# Shaping a helical minibinder against a pRiA4b Orf3-like protein

The target is a plasmid pRiA4b Orf3-like domain-containing protein from Gammaproteobacteria.

Target sequence: MEIYTLEITLPFKAKKPWRRVIEVAEDTPLFELHYFIQMMVKFDNDHLYEFHIAKTPGRNTQPIDDEQMLNEVYPLHRSKLFYLFDFGDCWLFQFKKLRKKAEKQPRVKYPRVVESEGRNPRQY

Starting binder sequence: RKLSPEERARLLQGFAEFKEEVEAELRREQAKTSSIKEHREIHKSLLAIYQPVRAEVDAILAQN

The predicted pose of the binder on its target:
Amino acid sequence: MEIYTLEITLPFKAKKPWRRVIEVAEDTPLFELHYFIQMMVKFDNDHLYEFHIAKTPGRNTQPIDDEQMLNEVYPLHRSKLFYLFDFGDCWLFQFKKLRKKAEKQPRVKYPRVVESEGRNPRQY
Amino acid sequence: RKLSPEERARLLQGFAEFKEEVEAELRREQAKTSSIKEHREIHKSLLAIYQPVRAEVDAILAQN
């Protein structure tokens, strides 16, 4: 089982740079990624969400099934995965899969944050 | 045939109100239970209602 390294950014919401890098198992369904993101940013998980694949932030495409696993989403060509939470306030998270290879470590829980820049924004 | 600026604003406002109603229903239904399985089912059901409406609105806007 492979561990993916994902860089997460907020292209539209951050007044200051906000960036997280996470390690996540390749067989993680997108709905579990949603729960992890909510926990990581400390939002209330009180809105609808969706995932989609697009070349640029802000281009809405057909949403993808959140039961798909990351190894069914990647690899991507010229496109990135996006996570939209709250269809009114439009919290758009952009993912970039980094080329860093990681093997699953025993006794380590995934997903986990391995790099952190910037304070979390307030949801409200 | 093109939407007038007023018709376009009405469409966007109506869709914004629909979004808020669906999100409010999500919160009401999920508050009735602590089951993660039920929370996922409620989310899927409401998303299945929301997504076709968004697609129709997007199609109307793209034709104009």
């Amino acid at each position: 089982m492979e561990i993916y390294t994902l860089e997460i950014t907020l292209p539209f919401k951050a007044k200051k740079p906000w960036r997280r890098v996470i390690e996540v198992a390749e067989d993680t369904p997108l709905f579990e990624l949603h729960y992890f993101i909510q926990m990581m940013v400390k939002f209330d998980n009180d809105h609808l969400y969706e995932f989609h694949i697009a070349k640029t932030p802000g281009r809405n495409t057909q949403p993808i099934d959140d039961e798909q696993m990351l190894n069914e989403v990647y690899p991507l060509h010229r496109s990135k995965l996006f996570y939209l939470f709250d269809f009114g306030d439009c919290w758009l998270f952009q993912f970039k899969k980094l080329r860093k290879k990681a093997e699953k470590q025993p006794r380590v829980k995934y997903p986990r944050v391995v790099e952190s820049e910037g304070r979390n924004p307030r949801q409200y | 045939r093109k939407l007038s600026p007023e018709e376009r604003a009405r469409l966007l406002q109506g869709f914004a109100e629909f979004k808020e109603e669906v999100e409010a229903e999500l919160r009401r239904e999920q508050a009735k239970t602590s089951s993660i399985k039920e929370h996922r089912e409620i989310h899927k059901s409401l998303l299945a209602i929301y997504q076709p409406v968004r697609a129709e609105v997007d199609a109307i806007l793209a034709q104009n």

The site on the target centres on a loop running from Asn45 to Leu48, the strand residues Tyr49 and Glu50 that follow it, and a second loop carrying Asp86, Phe87 and Gly88. Leu48 and Phe87 offer hydrophobic surface, while another part of the site pairs the aromatic Phe31 and Tyr35 with the acidic Asp66 and Glu67. The 64-residue binder meets all this with two helices.

Every structure and every change in binding described here comes from computer prediction, with nothing measured at the bench. Each mutant is built on the best design so far and compared with it.

## Helix 1 at the His47 loop

The first mutant is E23L, and predicted affinity for the target worsens. The binder's Glu23 lies against target His47 and Leu48, hydrogen bonding to His47 and to the backbone of Leu48 and Phe87. Leucine keeps only a nonpolar contact with His47. Binder Arg27 trades its packing against target Asp46 for a salt bridge, but that apparently cannot replace a polar anchor at position 23.

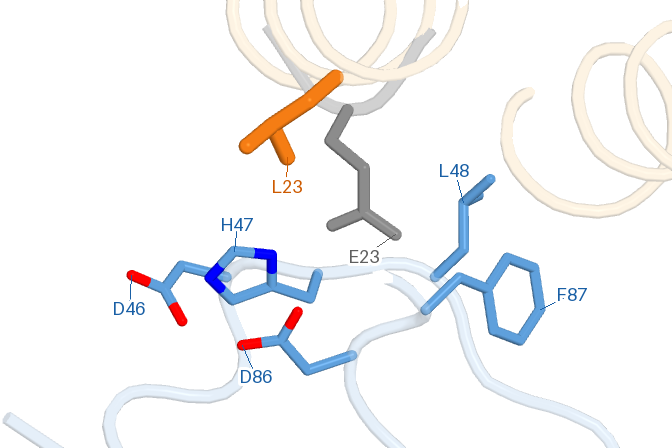
E23L, with the old side chain in gray, the new one in orange, and target Asp46, His47, Leu48, Asp86 and Phe87 in blue. Dashes in these pictures mark polar contacts in a single prediction; a bond that most other predictions lack is treated as absent in the text.

## Helix 2 along Phe87 and Glu50

Carrying Y50R+R54G, the binder is expected to attach far less firmly. In the starting design, its Tyr50 rests on target Phe87 and its Arg54 forms a salt bridge with target Glu50. The mutant cannot be placed reliably, so there are no new contacts to read. Losing the aromatic ring, losing the charge at 54 and putting glycine in a helix could all contribute.

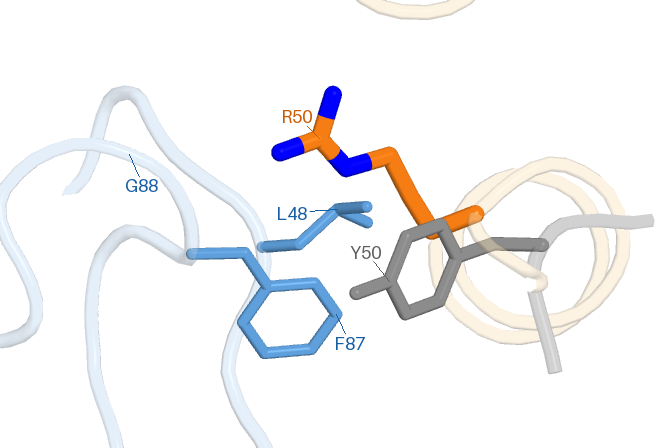
Y50R beside target Leu48, Phe87 and Gly88.

With L47G in place, the prediction is for far worse binding. Binder Leu47 also leans on target Phe87, and without it no dependable binding arrangement emerges. Glycine removes the hydrophobic side chain and tends to loosen a helix, and either effect could be responsible.

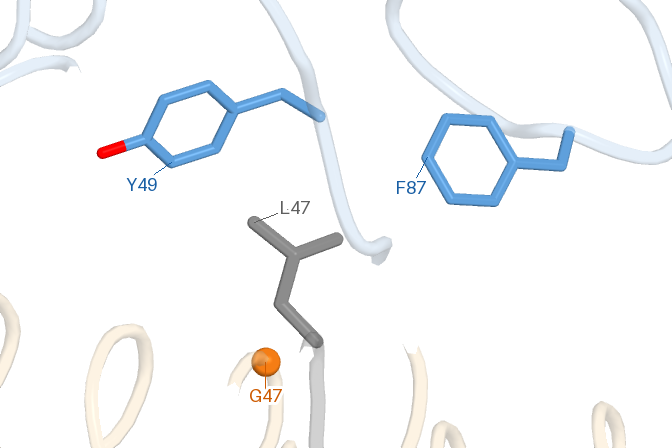
L47G with target Tyr49 and Phe87.

Next comes R54F, and computed affinity falls. The salt bridge to target Glu50 gives way to a ring lying against target Arg59. New contacts appear elsewhere, including binder Tyr50 against target Leu48 and a salt bridge from binder Asp58 to Arg59, yet they do not compensate. This polar edge of the site may prefer a flexible, positively charged partner.

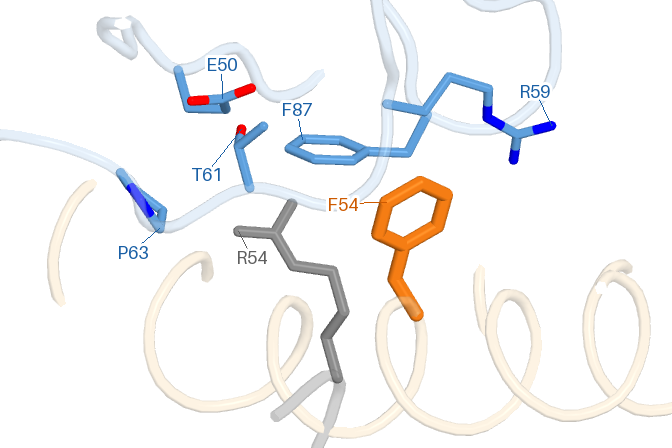
R54F among target Glu50, Arg59, Thr61, Pro63 and Phe87.

The R54K mutant is predicted to hold on about as firmly as the starting design. Lysine hydrogen bonds to target Asn60 instead of pairing with Glu50. That particular salt bridge therefore seems dispensable when the side chain stays positive and finds another polar partner. With no gain, the binder keeps Arg54.

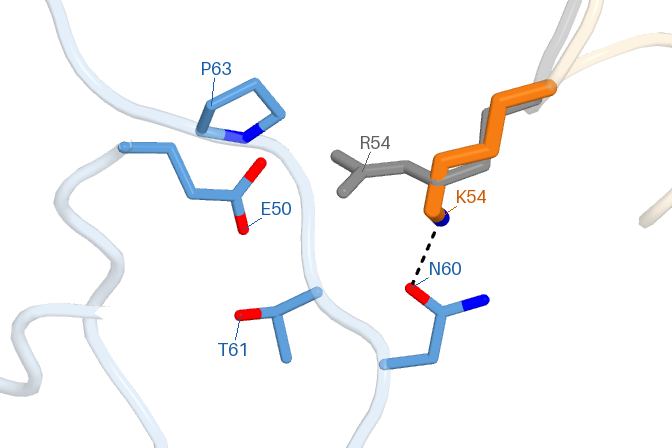
R54K with target Glu50, Asn60, Thr61 and Pro63.

## Around Leu48, Tyr49 and the acidic patch

With E23D+R40K, the binder is modelled as binding worse. Its Asp23 keeps the hydrogen bonds to target His47 and the Leu48 backbone, but loses the bond to the Phe87 backbone and the packing against Leu48. Its Lys40 still meets target Phe31 and pairs with Glu67, whereas arginine also bridged to Asp66. Both substitutions shed contacts, so this mutant alone cannot show which is costly.

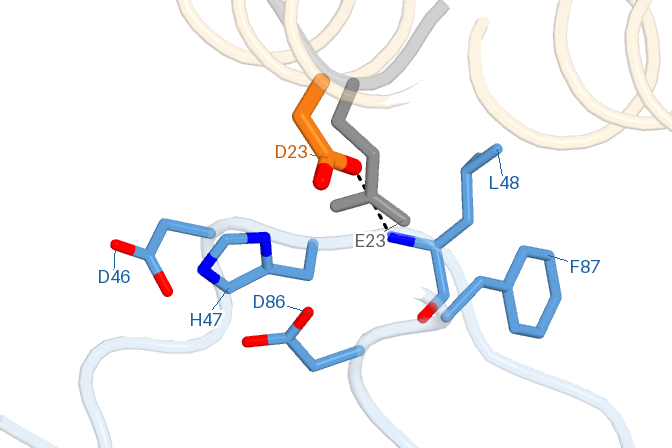
E23D, from the double mutant, near target His47, Leu48, Asp86 and Phe87.

For H43R, predicted affinity stays about level. Binder His43 nestles against target Leu48 and Tyr49 and hydrogen bonds to the Tyr49 backbone. Arginine keeps the packing but bonds to target Asn45 instead, while binder Arg27 loses its hold on target Asp46. The gains and losses appear to cancel, and the substitution is not kept.

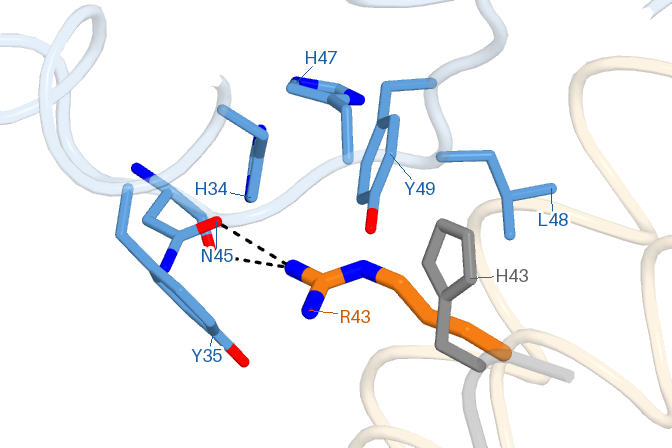
H43R with target Asn45, His47, Leu48 and Tyr49.

Carrying E23D alone, the binder is expected to attach more firmly, and this becomes the best design so far. As before, Asp23 bonds to target His47 and the Leu48 backbone, gives up the Phe87 backbone, and remains near the like-charged Asp86. The contacts do not explain the gain, though a shorter side chain has less freedom to lose on binding.

This result also points to R40K as the liability in the earlier pair. Arginine's broad charged group can span target Asp66 and Glu67, which lysine seems unable to do here.

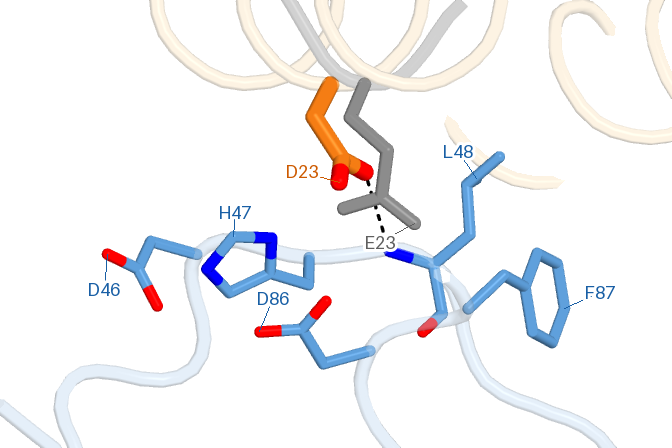
E23D alone, with target Asp46, His47, Leu48, Asp86 and Phe87.

With H43R added to the Asp23 design, the prediction is for worse binding. Arginine again lies against target Leu48 and Tyr49 and loses the Tyr49 backbone bond, but this time it finds no bonds to Asn45. That missing compensation may be why a substitution tolerated in one background is costly in a nearly identical one.

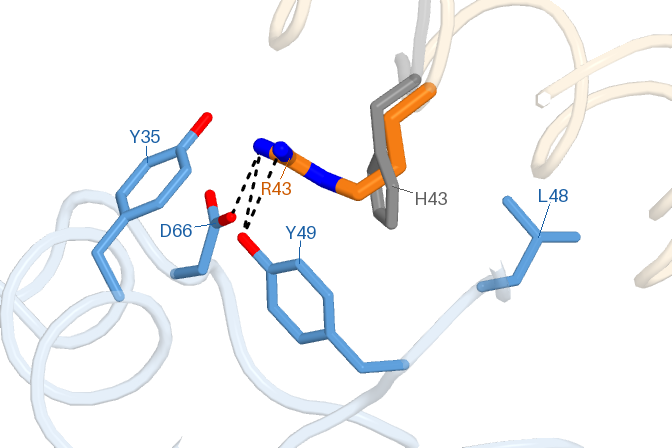
H43R with target Tyr35, Leu48, Tyr49 and Asp66.

The next substitution is K44L, and modelled affinity drops. Binder Lys44 forms a salt bridge with target Glu67, whereas leucine only grazes Asp66. Binder His43 also loses its bond to the target's Tyr49 backbone. A hydrophobic side chain probably has little to offer this acidic patch.

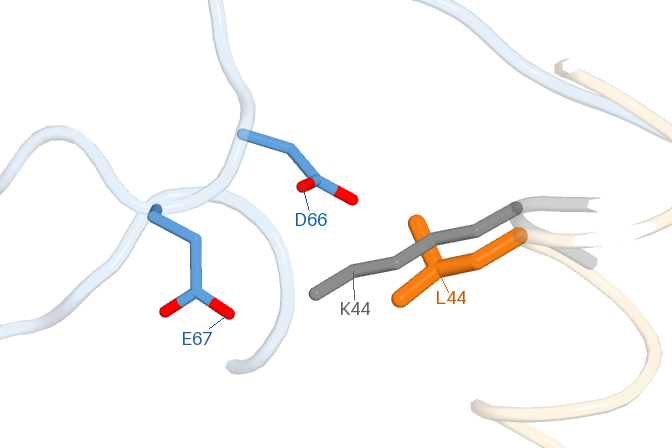
K44L beside target Asp66 and Glu67.

Bearing H43W, the binder is predicted to hold on far less firmly. Histidine fits against target Leu48 and Tyr49 while bonding to the backbone, but the tryptophan mutant yields no trustworthy model of the complex. The larger ring may simply not fit in that space.

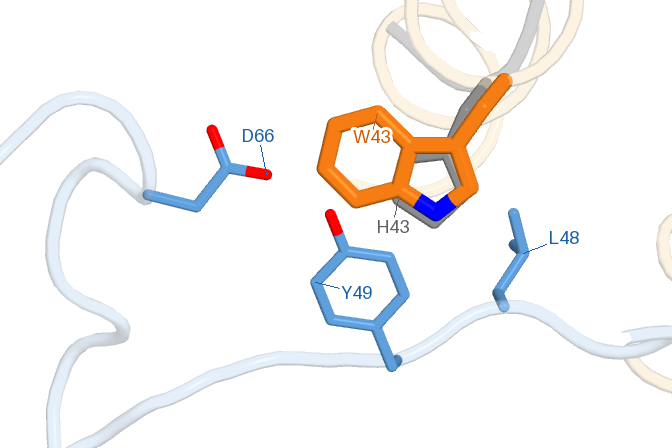
H43W with target Leu48, Tyr49 and Asp66.

With L26N+R40M in place, computed binding is far worse. Binder Leu26 covers target His47 and Leu48, while asparagine reaches only Leu48. Met40 touches target Phe31 and Glu67 but cannot make arginine's salt bridges. Elsewhere, binder Ile36 shifts from target Tyr35 to Phe31, and binder Gln51 gains a hydrogen bond to target Glu50. The lost charge is a likely cost, given the R40K result, but its share cannot be separated from that of L26N.

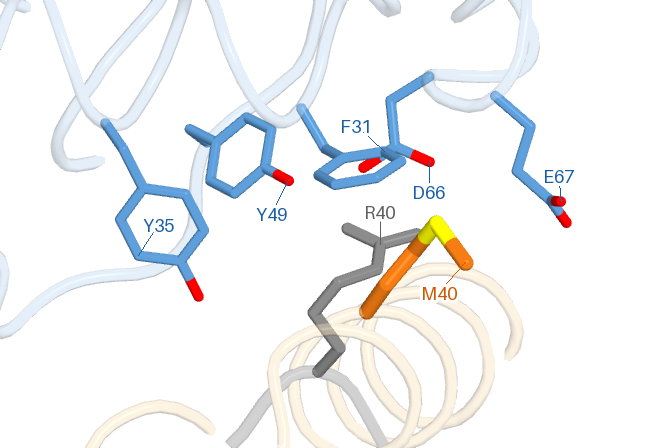
R40M among target Phe31, Tyr35, Tyr49, Asp66 and Glu67.

## The Phe87 loop and the stretch from Asn45 to Glu50

Next is K19Y+Q63A, and predicted affinity improves greatly, making this the best design so far, with E23D retained. Binder Lys19 touches target Phe87 and bonds to its backbone. Tyrosine spreads across target Leu48, Phe87 and Gly88, and hydrogen bonds to Asp86 and the backbone of Phe87 and Gly88. A ring tipped with a hydroxyl seems well suited to a spot where hydrophobic surface adjoins exposed polar groups.

Binder Arg27 and Gln51 also gain hydrogen bonds to target His47 and Glu50 respectively, while binder Val22 loses touch with Leu48. Binder position 63 has no lasting contact with the target as either glutamine or alanine, although this mutant does not separate the two substitutions.

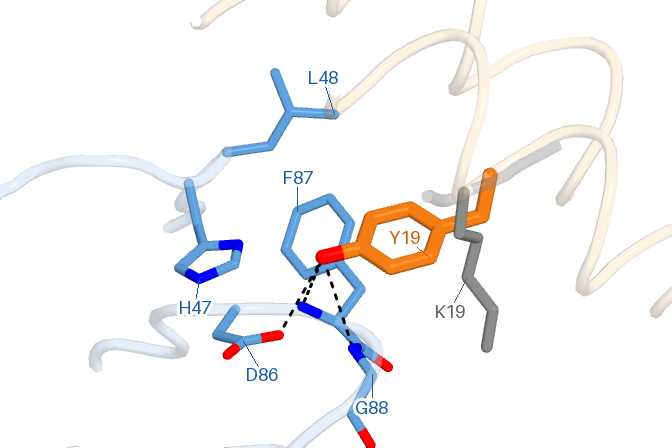
K19Y with target His47, Leu48, Asp86, Phe87 and Gly88.

Carrying Q30K, the binder is expected to attach with about equal firmness. Its Gln30 only brushes target Asn45, while lysine hydrogen bonds to both that residue's side chain and its backbone. Such bonds at the rim may do little more than replace bonds to water. Gln30 stays.

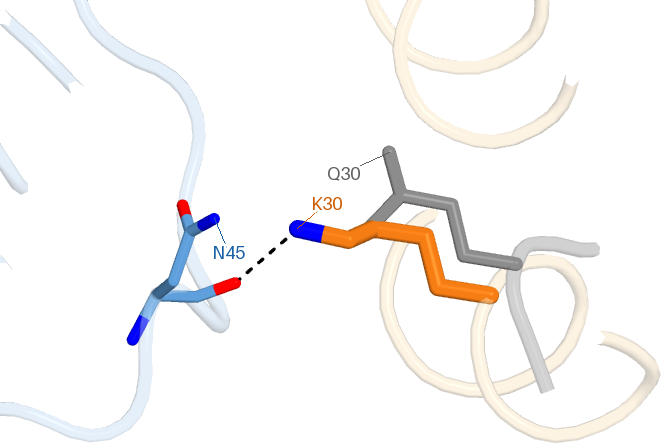
Q30K beside target Asn45.

With R27Q+Q51M, the binder is predicted to bind worse. Its Gln27 keeps the bond to the target's Asp46 backbone but loses arginine's packing there and its bond to His47. Met51 exchanges the hydrogen bond to target Glu50 for nonpolar contact with Glu50, Pro63 and Phe87. Binder Tyr19 and Asp23 both lose contacts with target Leu48, so the pair may loosen the grip on that whole loop.

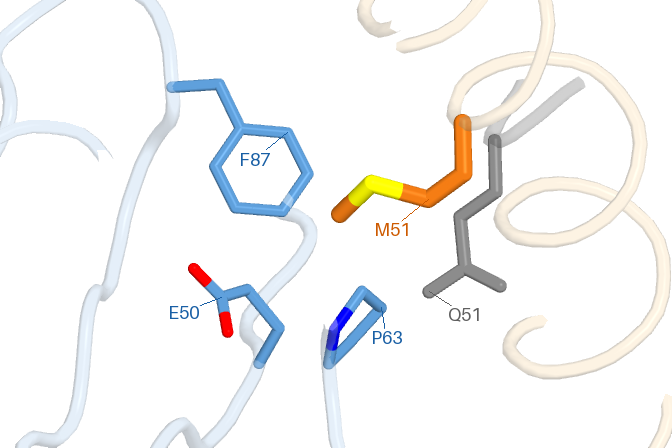
Q51M with target Glu50, Pro63 and Phe87.

For Y19K+K37R, computed affinity falls sharply. Back as lysine, binder residue 19 reaches only target Phe87, and the hydrogen bonds from binder Arg27 to His47 and binder Gln51 to Glu50 disappear. Binder Val22 regains target Leu48 and binder Asp58 bonds to target Asn60, without making up the difference. Binder position 37 has no persistent target contact before or after. Since Ala63 is still present, Tyr19 is the likeliest source of the earlier gain, though it is never changed alone.

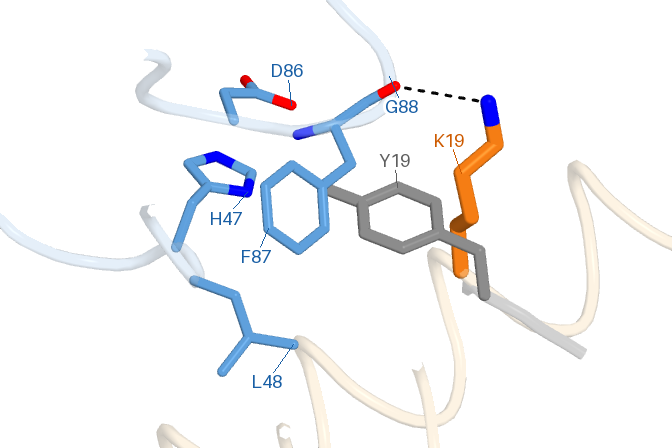
Y19K with target His47, Leu48, Asp86, Phe87 and Gly88.

## The whole interface

The best design overall is K19Y+E23D+Q63A. It is predicted to bind far better than the starting design, and its interface is modelled with confidence.

Final binder sequence: RKLSPEERARLLQGFAEFYEEVDAELRREQAKTSSIKEHREIHKSLLAIYQPVRAEVDAILAAN

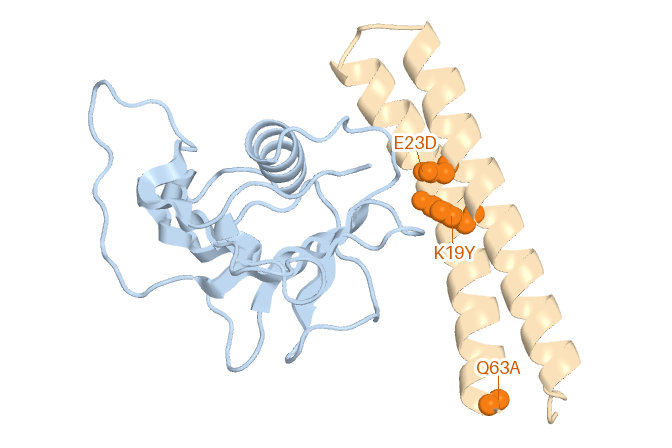
The final complex, with the target in pale blue, the binder in pale orange, and the side chains changed by K19Y+E23D+Q63A as orange spheres.

On helix 1, the predictions favor side chains that both cover the target's loops and hydrogen bond to them. That means tyrosine at 19 for the loop from Asp86 to Gly88, and a carboxylate at 23, preferably aspartate, for His47 and the Leu48 backbone. The binder's Leu26 and Arg27 complete this face, though each is changed only alongside another substitution.

On helix 2, they favor keeping Leu47 and Tyr50 over target Leu48 and Phe87, with a compact histidine at 43 bonding to the Tyr49 backbone. The acidic patch calls for positive charge, with arginine at 40 and lysine rather than leucine at 44, although the Lys44 salt bridge is not among the final design's contacts. Near target Glu50, binder Gln51 supplies a hydrogen bond, and position 54 accepts arginine or lysine.

The predictions argue against glycine in the contact face of helix 2, tryptophan at 43, and hydrophobic replacements for the charged residues at 23, 44 and 54, and probably 40. They give little reward for extra hydrogen bonds at the Asn45 rim, and most favor a binder that covers Leu48 and Phe87 while satisfying the polar groups around them.